Side-chain swaps in a minibinder for a dehydrogenase domain protein

The target is a D-isomer specific 2-hydroxyacid dehydrogenase catalytic domain-containing protein from candidate-phyla bacteria.

Target sequence, possibly a single domain: MARYKVIVSDYDYADLEIEREILQRIGAELIPTQCKTEEEVIRVAEDADAILNQYAPISREVIASLKGCKAIGRYGIGVDTIDVKAATERGIAVVNVPSYCKDEVSDHTLIR

Starting binder, the first reference: PSEEEIEEIVRRARSSGRAFIIINAEDEESRREWETLAKELNIPYFIVSSPEDNIRVIREILR

Predicted structure:
């Protein structure tokens, strides 16, 4: 049994072996999917401990369905796909690929 | 970092008992300023400069 479940909601990379290697150090299982819709994301990510996301909508409805998710990581600059306010209300950290920015602390601090 | 940012960091750390700072500045001087601040406040921090680093942050959040 994997200690943690990490769902990839969608991706357009050739493979996810780097992610798998990094996460395997803590016993996290990386489960790749290719969701297009909120309903698809809800179905695969409801019991995820973390989500890796590229384009699929991580809306307020998706976030409300998450039972124990602690973090959402986004591939790409920005967080347009993710309702950050909703994630913050649930104590879910949002981690994105950085653009050059001087005010990183104000965006996505995890509070436990 | 501004005084407002520092106050927000302290407030979050006090309210939850746990907080961390993500430092993703390409400018080394800004990176060092944030790193110094995090150490002075005794708040965990991560330096993020590549997509792999984002995954490492998630790993630490889960741990």
């Amino acid at each position: 049994m994997a200690r943690y479940k990490v769902i990839v909601s969608d991706y357009d990379y050739a493979d996810l072996e780097i992610e798998r290697e990094i996460l395997q150090r803590i016993g996290a299982e990386l489960i790749p999917t290719q969701c297009k819709t909120e309903e698809e994301v809800i179905r695969v990510a409801e019991d995820a401990d973390a989500i890796l996301n590229q384009y699929a909508p991580i809306s307020r409805e998706v976030i409300a369905s998450l039972k124990g998710c602690k973090a959402i990581g986004r591939y790409g600059i920005g967080v347009d796909t993710i309702d950050v306010k909703a994630a913050t209300e649930r104590g879910i950290a949002v981690v994105n690929v950085p653009s050059y920015c001087k005010d990183e602390v104000s965006d996505h601090t995890l509070i436990r | 970092p501004s005084e407002e940012e520092i106050e927000e960091i302290v407030r979050r750390a006090r309210s939850s008992g746990r907080a961390f700072i993500i430092i993703n500045a390409e400018d080394e001087e800004s990176r060092r300023e944030w790193e110094t601040l995090a150490k002075e406040l005794n708040i965990p921090y991560f330096i993020v400069s590549s997509p792999e680093d984002n995954i490492r942050v998630i790993r630490e959040i889960l741990r």

All structures and binding outcomes here are computed predictions, not laboratory measurements.

1. Problem: Is swapping binder Ala19 to Gly harmful or helpful? Solution: Helpful, the prediction says. Ala19, in a loop, only grazes target Thr109 and Leu110. With glycine the binder settles differently: Gly19 makes a backbone hydrogen bond with target Thr88, binder Phe20 and Ile22 make others with target Val94, and binder Ile21 meets target Val84. Dropping the methyl group may let the backbone approach closely enough for this strand-like pairing. This candidate becomes the reference.

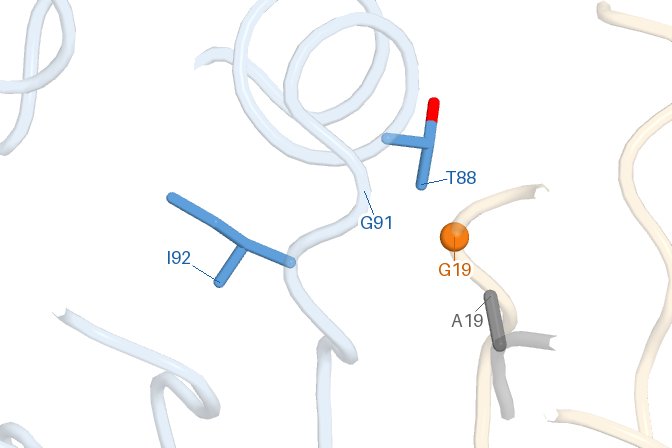
Ala19 to Gly near target Thr88, Gly91 and Ile92, with the old binder overlaid on the new pose, the old side chain gray, the new orange and target residues blue. Throughout, dashed lines are the polar contacts of just the one model drawn; the discussion ignores those that don't recur across predictions.

2. Problem: Explain whether binder Phe20 to Tyr gains or loses affinity against the reference. Solution: Neither; predicted affinity is about conserved. Both rings at this loop position rest on target Ala93, and the backbone bond to target Val94 remains, so the hydroxyl seems tolerated. Binder Ile22 and Ile58 lose contacts at little apparent cost. The reference is unchanged.

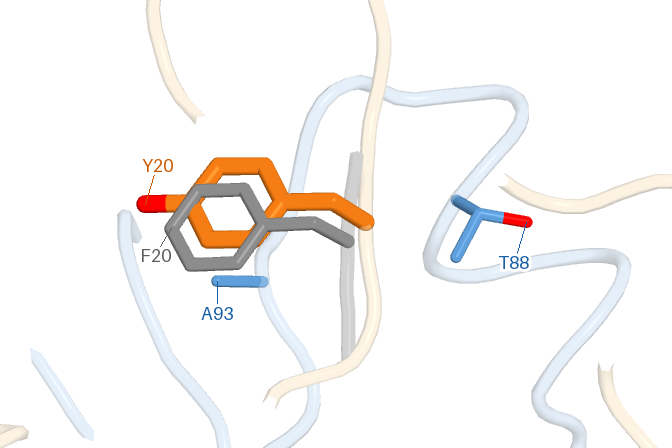
Phe20 to Tyr beside target Thr88 and Ala93.

3. Problem: Could you tell me whether binder Trp34 to Arg is likely to hurt the interaction? Solution: Yes, it is predicted to hurt. From the second helix, tryptophan covers target Arg74, Val79, Val84, Val94 and Asn96. Arginine merely brushes target Ile77, Gly78 and Asn96. A flexible, charged chain is probably a poor substitute for a broad ring against these valines. Trp34 stays.

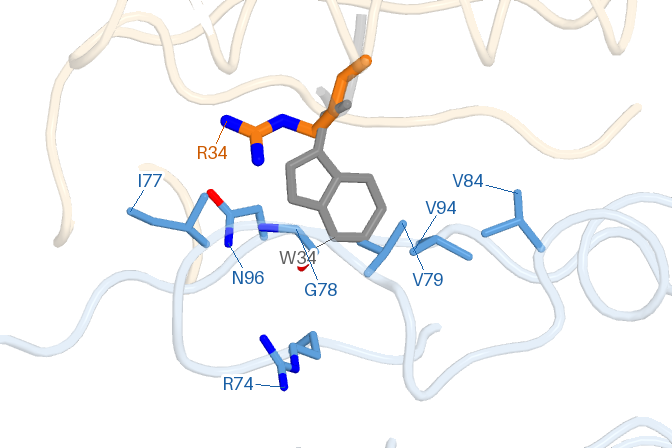
Trp34 to Arg among target Arg74, Ile77, Gly78, Val79, Val84, Val94 and Asn96.

4. Problem: Is binding preserved with binder Ile22 to His? Solution: No, predicted binding is greatly reduced. Either residue in this strand touches target Val95 and makes backbone hydrogen bonds with target Val94 and Asn96, so the contacts do not explain the loss. A polar ring may suit the valine less well than a branched hydrocarbon. Ile22 stays.

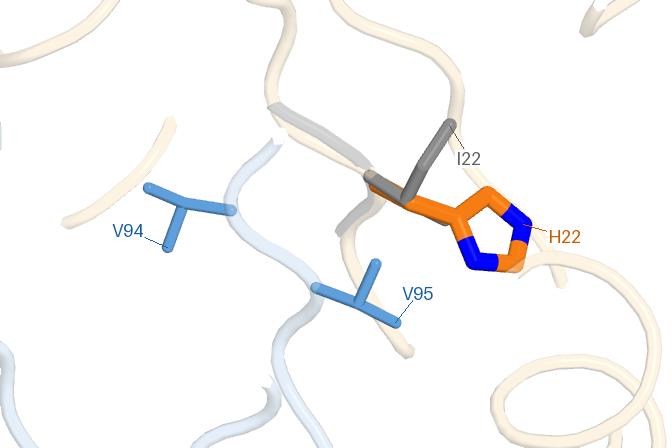
Ile22 to His beside target Val94 and Val95.

5. Problem: Gain, loss or no change from binder Asn24 to Ile together with Arg63 to Gln? Solution: A large predicted gain. Ile24, in the strand, keeps asparagine's contact with target Pro98 and backbone bond to target Asn96, and adds a nonpolar contact with target Val95. Terminal Gln63 touches target Ile26, as arginine does. Binder Glu26 gains target Pro98 and binder Ile61 gains target Ala93, while binder Ile58 leaves target Ala71. Neither swap can be credited alone, and both enter the reference.

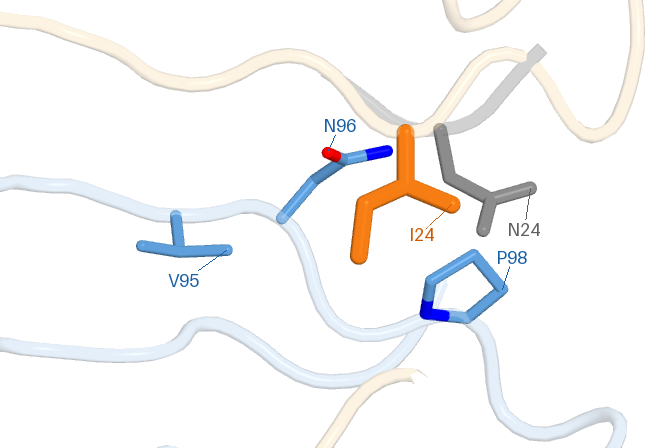
Asn24 to Ile beside target Val95, Asn96 and Pro98.

6. Problem: May I ask whether binder Ile24 to Leu should bind worse than the reference? Solution: Yes, it is expected to bind far worse. Leucine retains target Val95 and the backbone bond to target Asn96 but misses target Pro98, which both isoleucine and asparagine reach. A new contact between binder Arg56 and target Ile22 does not compensate. Shape therefore seems to matter here more than greasiness. Ile24 stays.

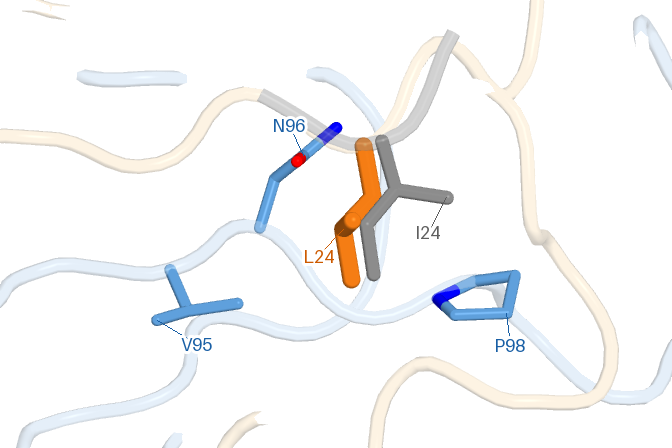
Ile24 to Leu beside target Val95, Asn96 and Pro98.

7. Problem: Is binder Ile24 to Asn, combined with Ile43 to Arg, harmful or helpful? Solution: Very harmful, by prediction. Asn24 keeps target Asn96 and Pro98 but releases Val95. Arg43, in a loop, hydrogen-bonds to target Thr88 but gives up isoleucine's contact with target Val84. Nearby contacts rearrange, with binder Asn54 now bonding to the backbone of target Asn96. Lost nonpolar packing may be the cost, but the two swaps cannot be separated. Neither is kept.

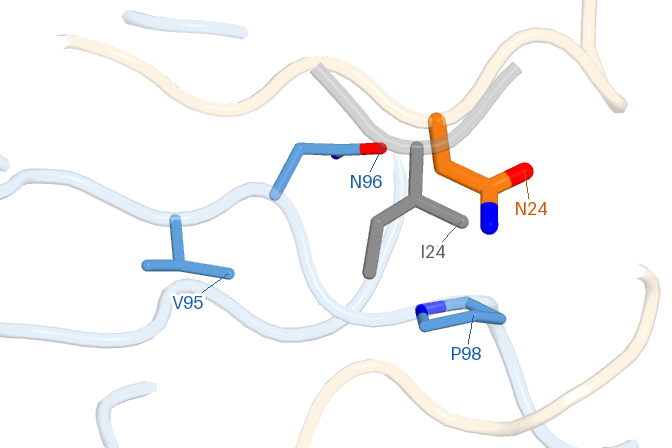
Ile24 to Asn beside target Val95, Asn96 and Pro98.

8. Problem: Explain whether binder Glu52 to Phe with Asn54 to Gln gains or loses affinity. Solution: It loses predicted affinity. Both positions lie in the third helix. Glu52 has no lasting target contact, and phenylalanine only skims target Leu110. Asn54 touches target Val97 and Pro98, whereas the longer glutamine holds only Val97. Binder Glu26 also leaves that proline, so poorer coverage of it may contribute. The reference stands.

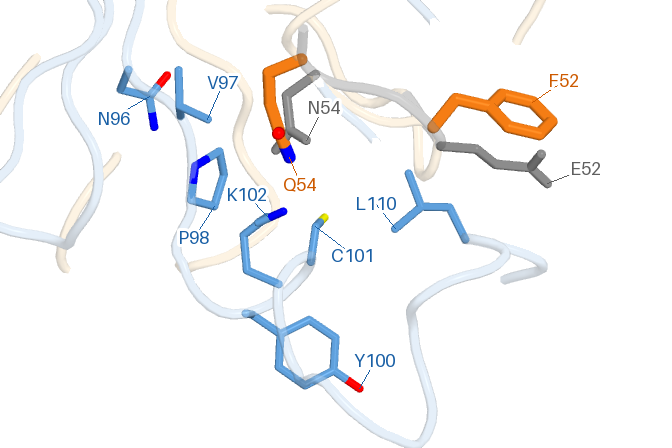
Asn54 to Gln and Glu52 to Phe, with target Asn96, Val97, Pro98, Tyr100 and Leu110.

9. Problem: Could you let me know whether binder Trp34 to Phe is likely to hurt the interaction? Solution: Yes, badly, in the prediction. Phenylalanine lies against target Ile77, Gly78 and Val79, abandoning Arg74, Val84, Val94 and Asn96. Binder Leu37 also loses target Val79. Being aromatic is apparently not enough, since a single ring fails to span the patch. Trp34 stays.

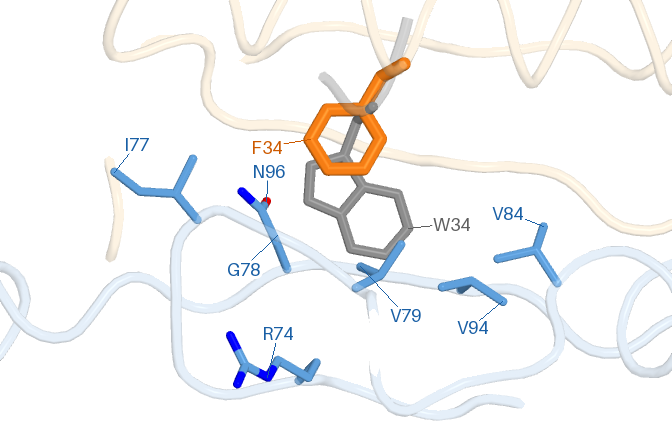
Trp34 to Phe among target Arg74, Ile77, Gly78, Val79, Val84, Val94 and Asn96.

10. Problem: Is binding preserved with binder Ile22 to Val? Solution: No, computed binding is reduced. The backbone bonds to target Val94 and Asn96 survive, as does the contact with target Val95, leaving no visible cause. Valine is one carbon shorter and may fill the space less fully. Together with the histidine result, this suggests that both size and nonpolar character count. Ile22 stays.

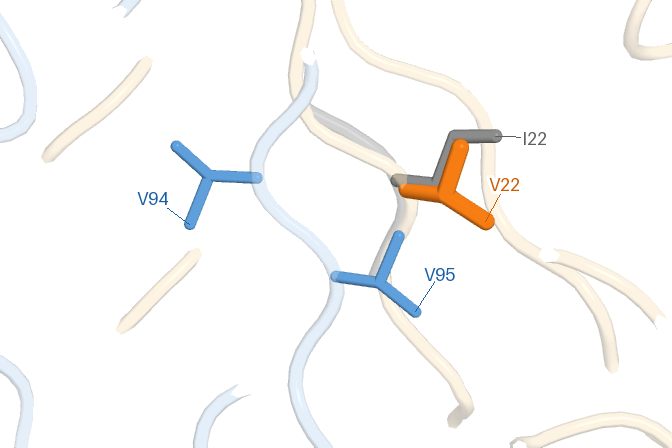
Ile22 to Val beside target Val94 and Val95.

11. Problem: Gain, loss or no change from binder Trp34 to Glu? Solution: A large predicted loss. Glutamate touches target Gly78 and hydrogen-bonds to its backbone, but keeps none of tryptophan's partners. Binder Gly19 loses its bond with target Thr88, and binder Leu37 leaves target Val79. The polar bond evidently cannot replace a broad buried surface. The swap is dropped.

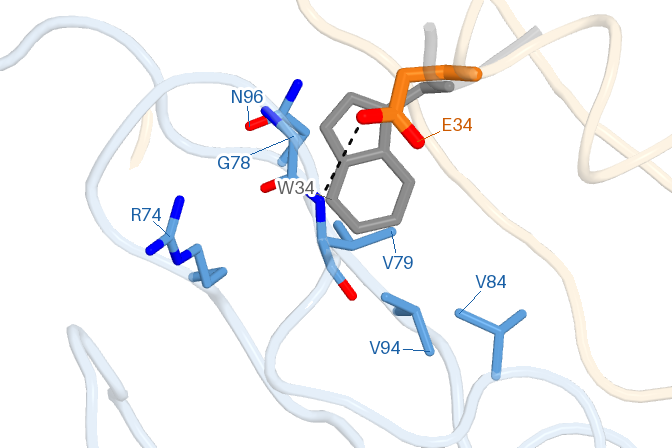
Trp34 to Glu among target Arg74, Gly78, Val79, Val84, Val94 and Asn96.

12. Problem: Should binder Phe20 to Leu bind worse than the reference? Solution: Yes, far worse, as modelled. Leucine still touches target Ala93 and keeps the backbone bond with target Val94. However, binder Gly19 loses target Thr88, binder Ile24 loses target Val95, and binder Glu26 loses target Pro98. Since tyrosine is tolerated, an aromatic ring may help seat this whole stretch. Phe20 stays.

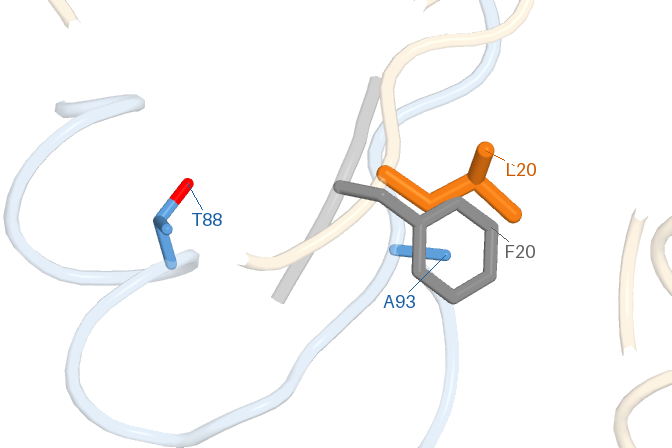
Phe20 to Leu beside target Thr88 and Ala93.

13. Problem: Is binder Trp34 to Ser, paired with Gln63 to Val, harmful or helpful? Solution: Strongly harmful, the prediction suggests. Little Ser34 holds no lasting contact on the patch tryptophan covers, while Val63 touches target Ile26 just as glutamine does. Binder Gly19, Ile24 and Glu26 also lose contacts. The earlier swaps make the missing tryptophan the likelier cause, though valine may contribute. Neither is kept.

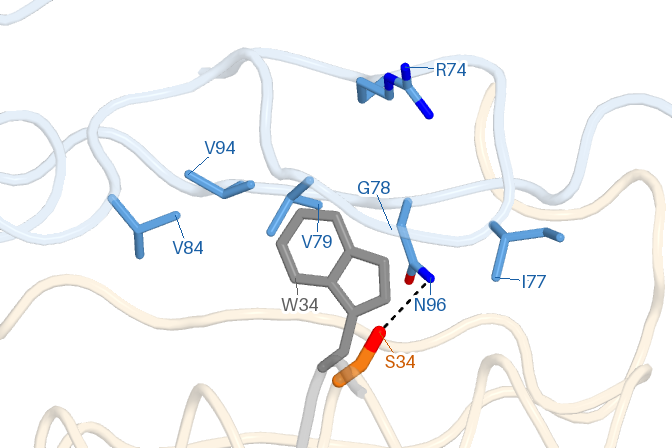
Trp34 to Ser among target Arg74, Val79, Val84, Val94 and Asn96.

14. Problem: Explain whether binder Gln63 to Tyr gains or loses affinity. Solution: It loses a great deal of predicted affinity. Both residues touch target Ile26 from the binder's tip, and the only contact lost is a distant one, binder Ile24 with target Val95. A bulky ring might disturb how the binder sits, but the contacts give no clear explanation. Gln63 stays.

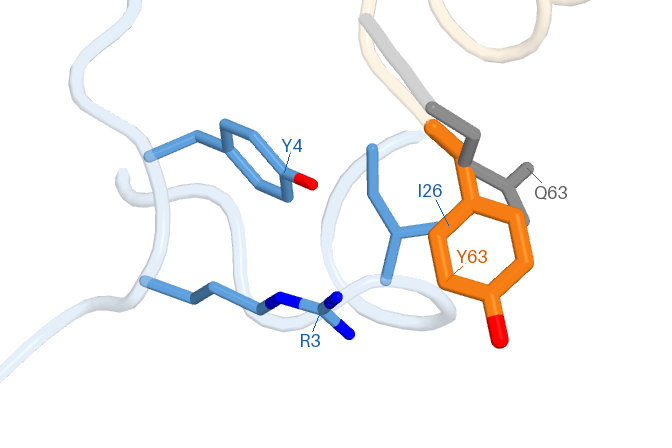
Gln63 to Tyr beside target Arg3, Tyr4 and Ile26.

15. Problem: Could you tell me whether binder Gly19 to Ala with Ile43 to Arg is likely to hurt the interaction? Solution: Yes, it is predicted to hurt greatly. Alanine leans on target Thr88 and Gly91 but lacks glycine's backbone bond with Thr88. Arg43 keeps target Thr88 and again loses Val84. The result fits the earlier preference for glycine, although arginine's share is unknown because it is never tried alone. The reference stands.

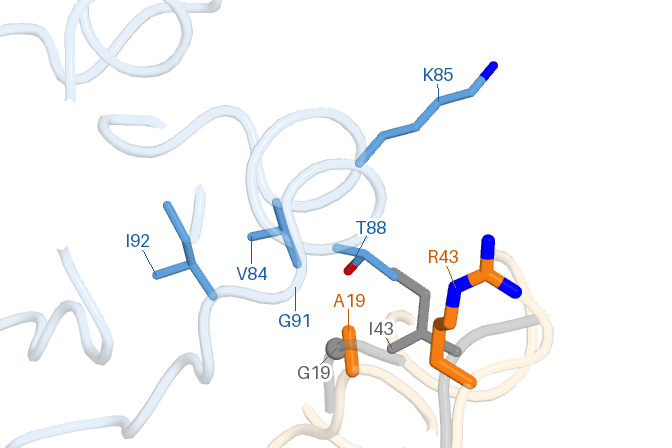
Gly19 to Ala and Ile43 to Arg near target Val84, Lys85, Thr88 and Gly91.

16. Problem: Is binding preserved with binder Glu26 to His plus Trp34 to Phe? Solution: No, modelled binding falls sharply. His26, in a loop, retains glutamate's contact with target Pro98. Phe34 holds only target Val79 and Asn96 of tryptophan's partners, and binder Leu37 again leaves target Val79. Phenylalanine alone already costs heavily, so little can be concluded about histidine. Both are dropped.

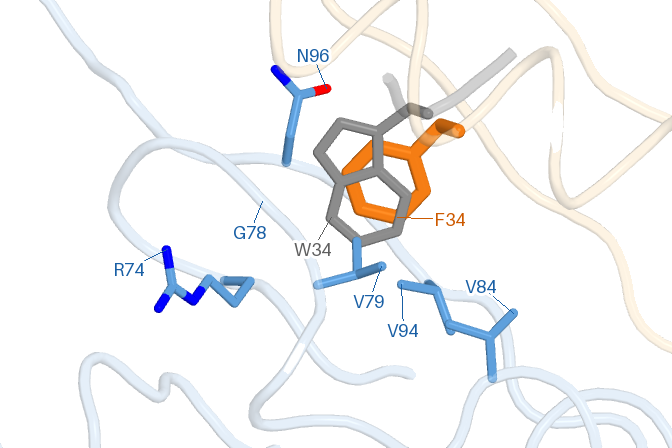
Trp34 to Phe among target Arg74, Gly78, Val79, Val84, Val94 and Asn96.

17. Problem: Gain, loss or no change from binder Arg18 to Asn with Phe20 to Tyr? Solution: A predicted loss. Arg18, in a loop, has no lasting target contact, and asparagine only grazes target Thr88 and Gly91. Tyr20 keeps phenylalanine's contacts with target Ala93 and Val94. Binder Glu26 and Pro51 gain hydrogen bonds with target Tyr100, but binder Ile22 leaves target Val95. Tyrosine's neutral result on an earlier reference casts suspicion on Asn18, without proving it responsible. Neither is kept.

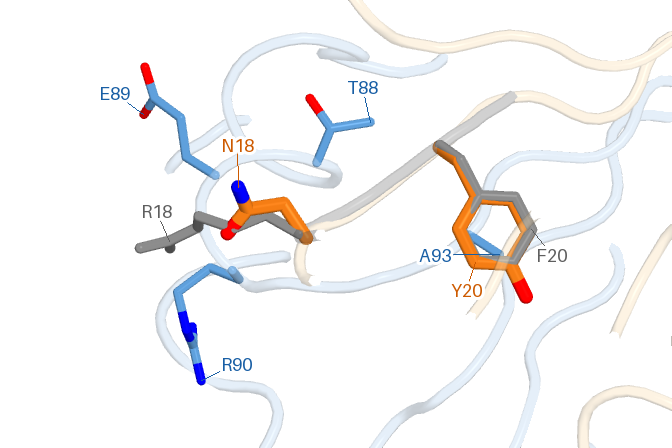
Phe20 to Tyr and Arg18 to Asn near target Thr88, Glu89, Arg90 and Ala93.

18. Problem: May I ask whether binder Ile24 to Asn with Asn54 to Ser should bind worse than the reference? Solution: No, it is expected to bind better. Asn24 gives up target Val95 but keeps Asn96 and Pro98. Ser54 retains target Val97 and trades its Pro98 contact for a hydrogen bond to the backbone of target Asn96. Binder Pro51, Arg56 and Ile58 gain contacts, while binder Val57, Ile61 and Leu62 lose some. The smaller serine may let the helix settle closer, though neither swap is isolated. Isoleucine is evidently not essential at position 24, and both swaps are kept.

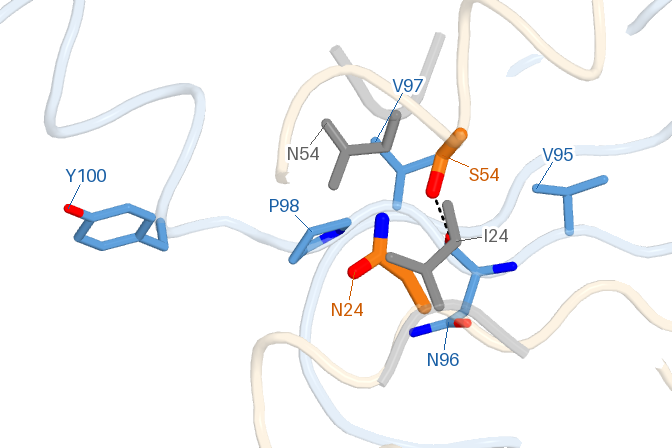
Asn54 to Ser and Ile24 to Asn near target Val95, Asn96, Val97, Pro98 and Tyr100.

This last candidate is the best overall, with a confidently modelled interface and far better predicted binding than the start. Its net swaps are Ala19 to Gly, Asn54 to Ser and Arg63 to Gln.

Final binder: PSEEEIEEIVRRARSSGRGFIIINAEDEESRREWETLAKELNIPYFIVSSPEDSIRVIREILQ

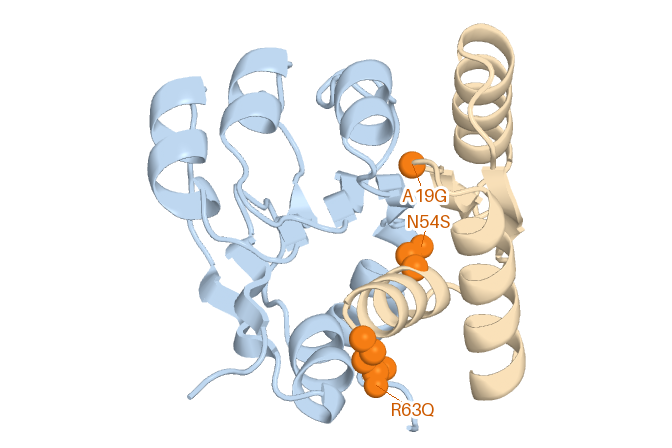
The final complex, with the target pale blue, the binder pale orange and side chains that differ from the start as orange spheres.

The predictions favor a binder that pairs its backbone with the target's Val94 to Asn96 strand and covers the nonpolar surfaces alongside. That means tiny, flexible Gly19 beside target Thr88, an aromatic ring at binder position 20 over target Ala93, and Ile22 against target Val95. They consistently favor Trp34 across target Arg74, Val79, Val84, Val94 and Asn96. Binder position 24 seems to need a side chain that reaches target Pro98, with asparagine doing best alongside small, polar Ser54. Binder Ile55, Ile58, Ile61 and Leu62 add nonpolar packing from the third helix, though none is tested by a swap.

The predictions disfavor smaller or charged replacements for Trp34, leucine at binder positions 20 or 24, histidine or valine at 22, and tyrosine in place of Gln63. Arg43, Gln54 and Asn18 appear only in losing pairs, so they warrant caution without a firm verdict.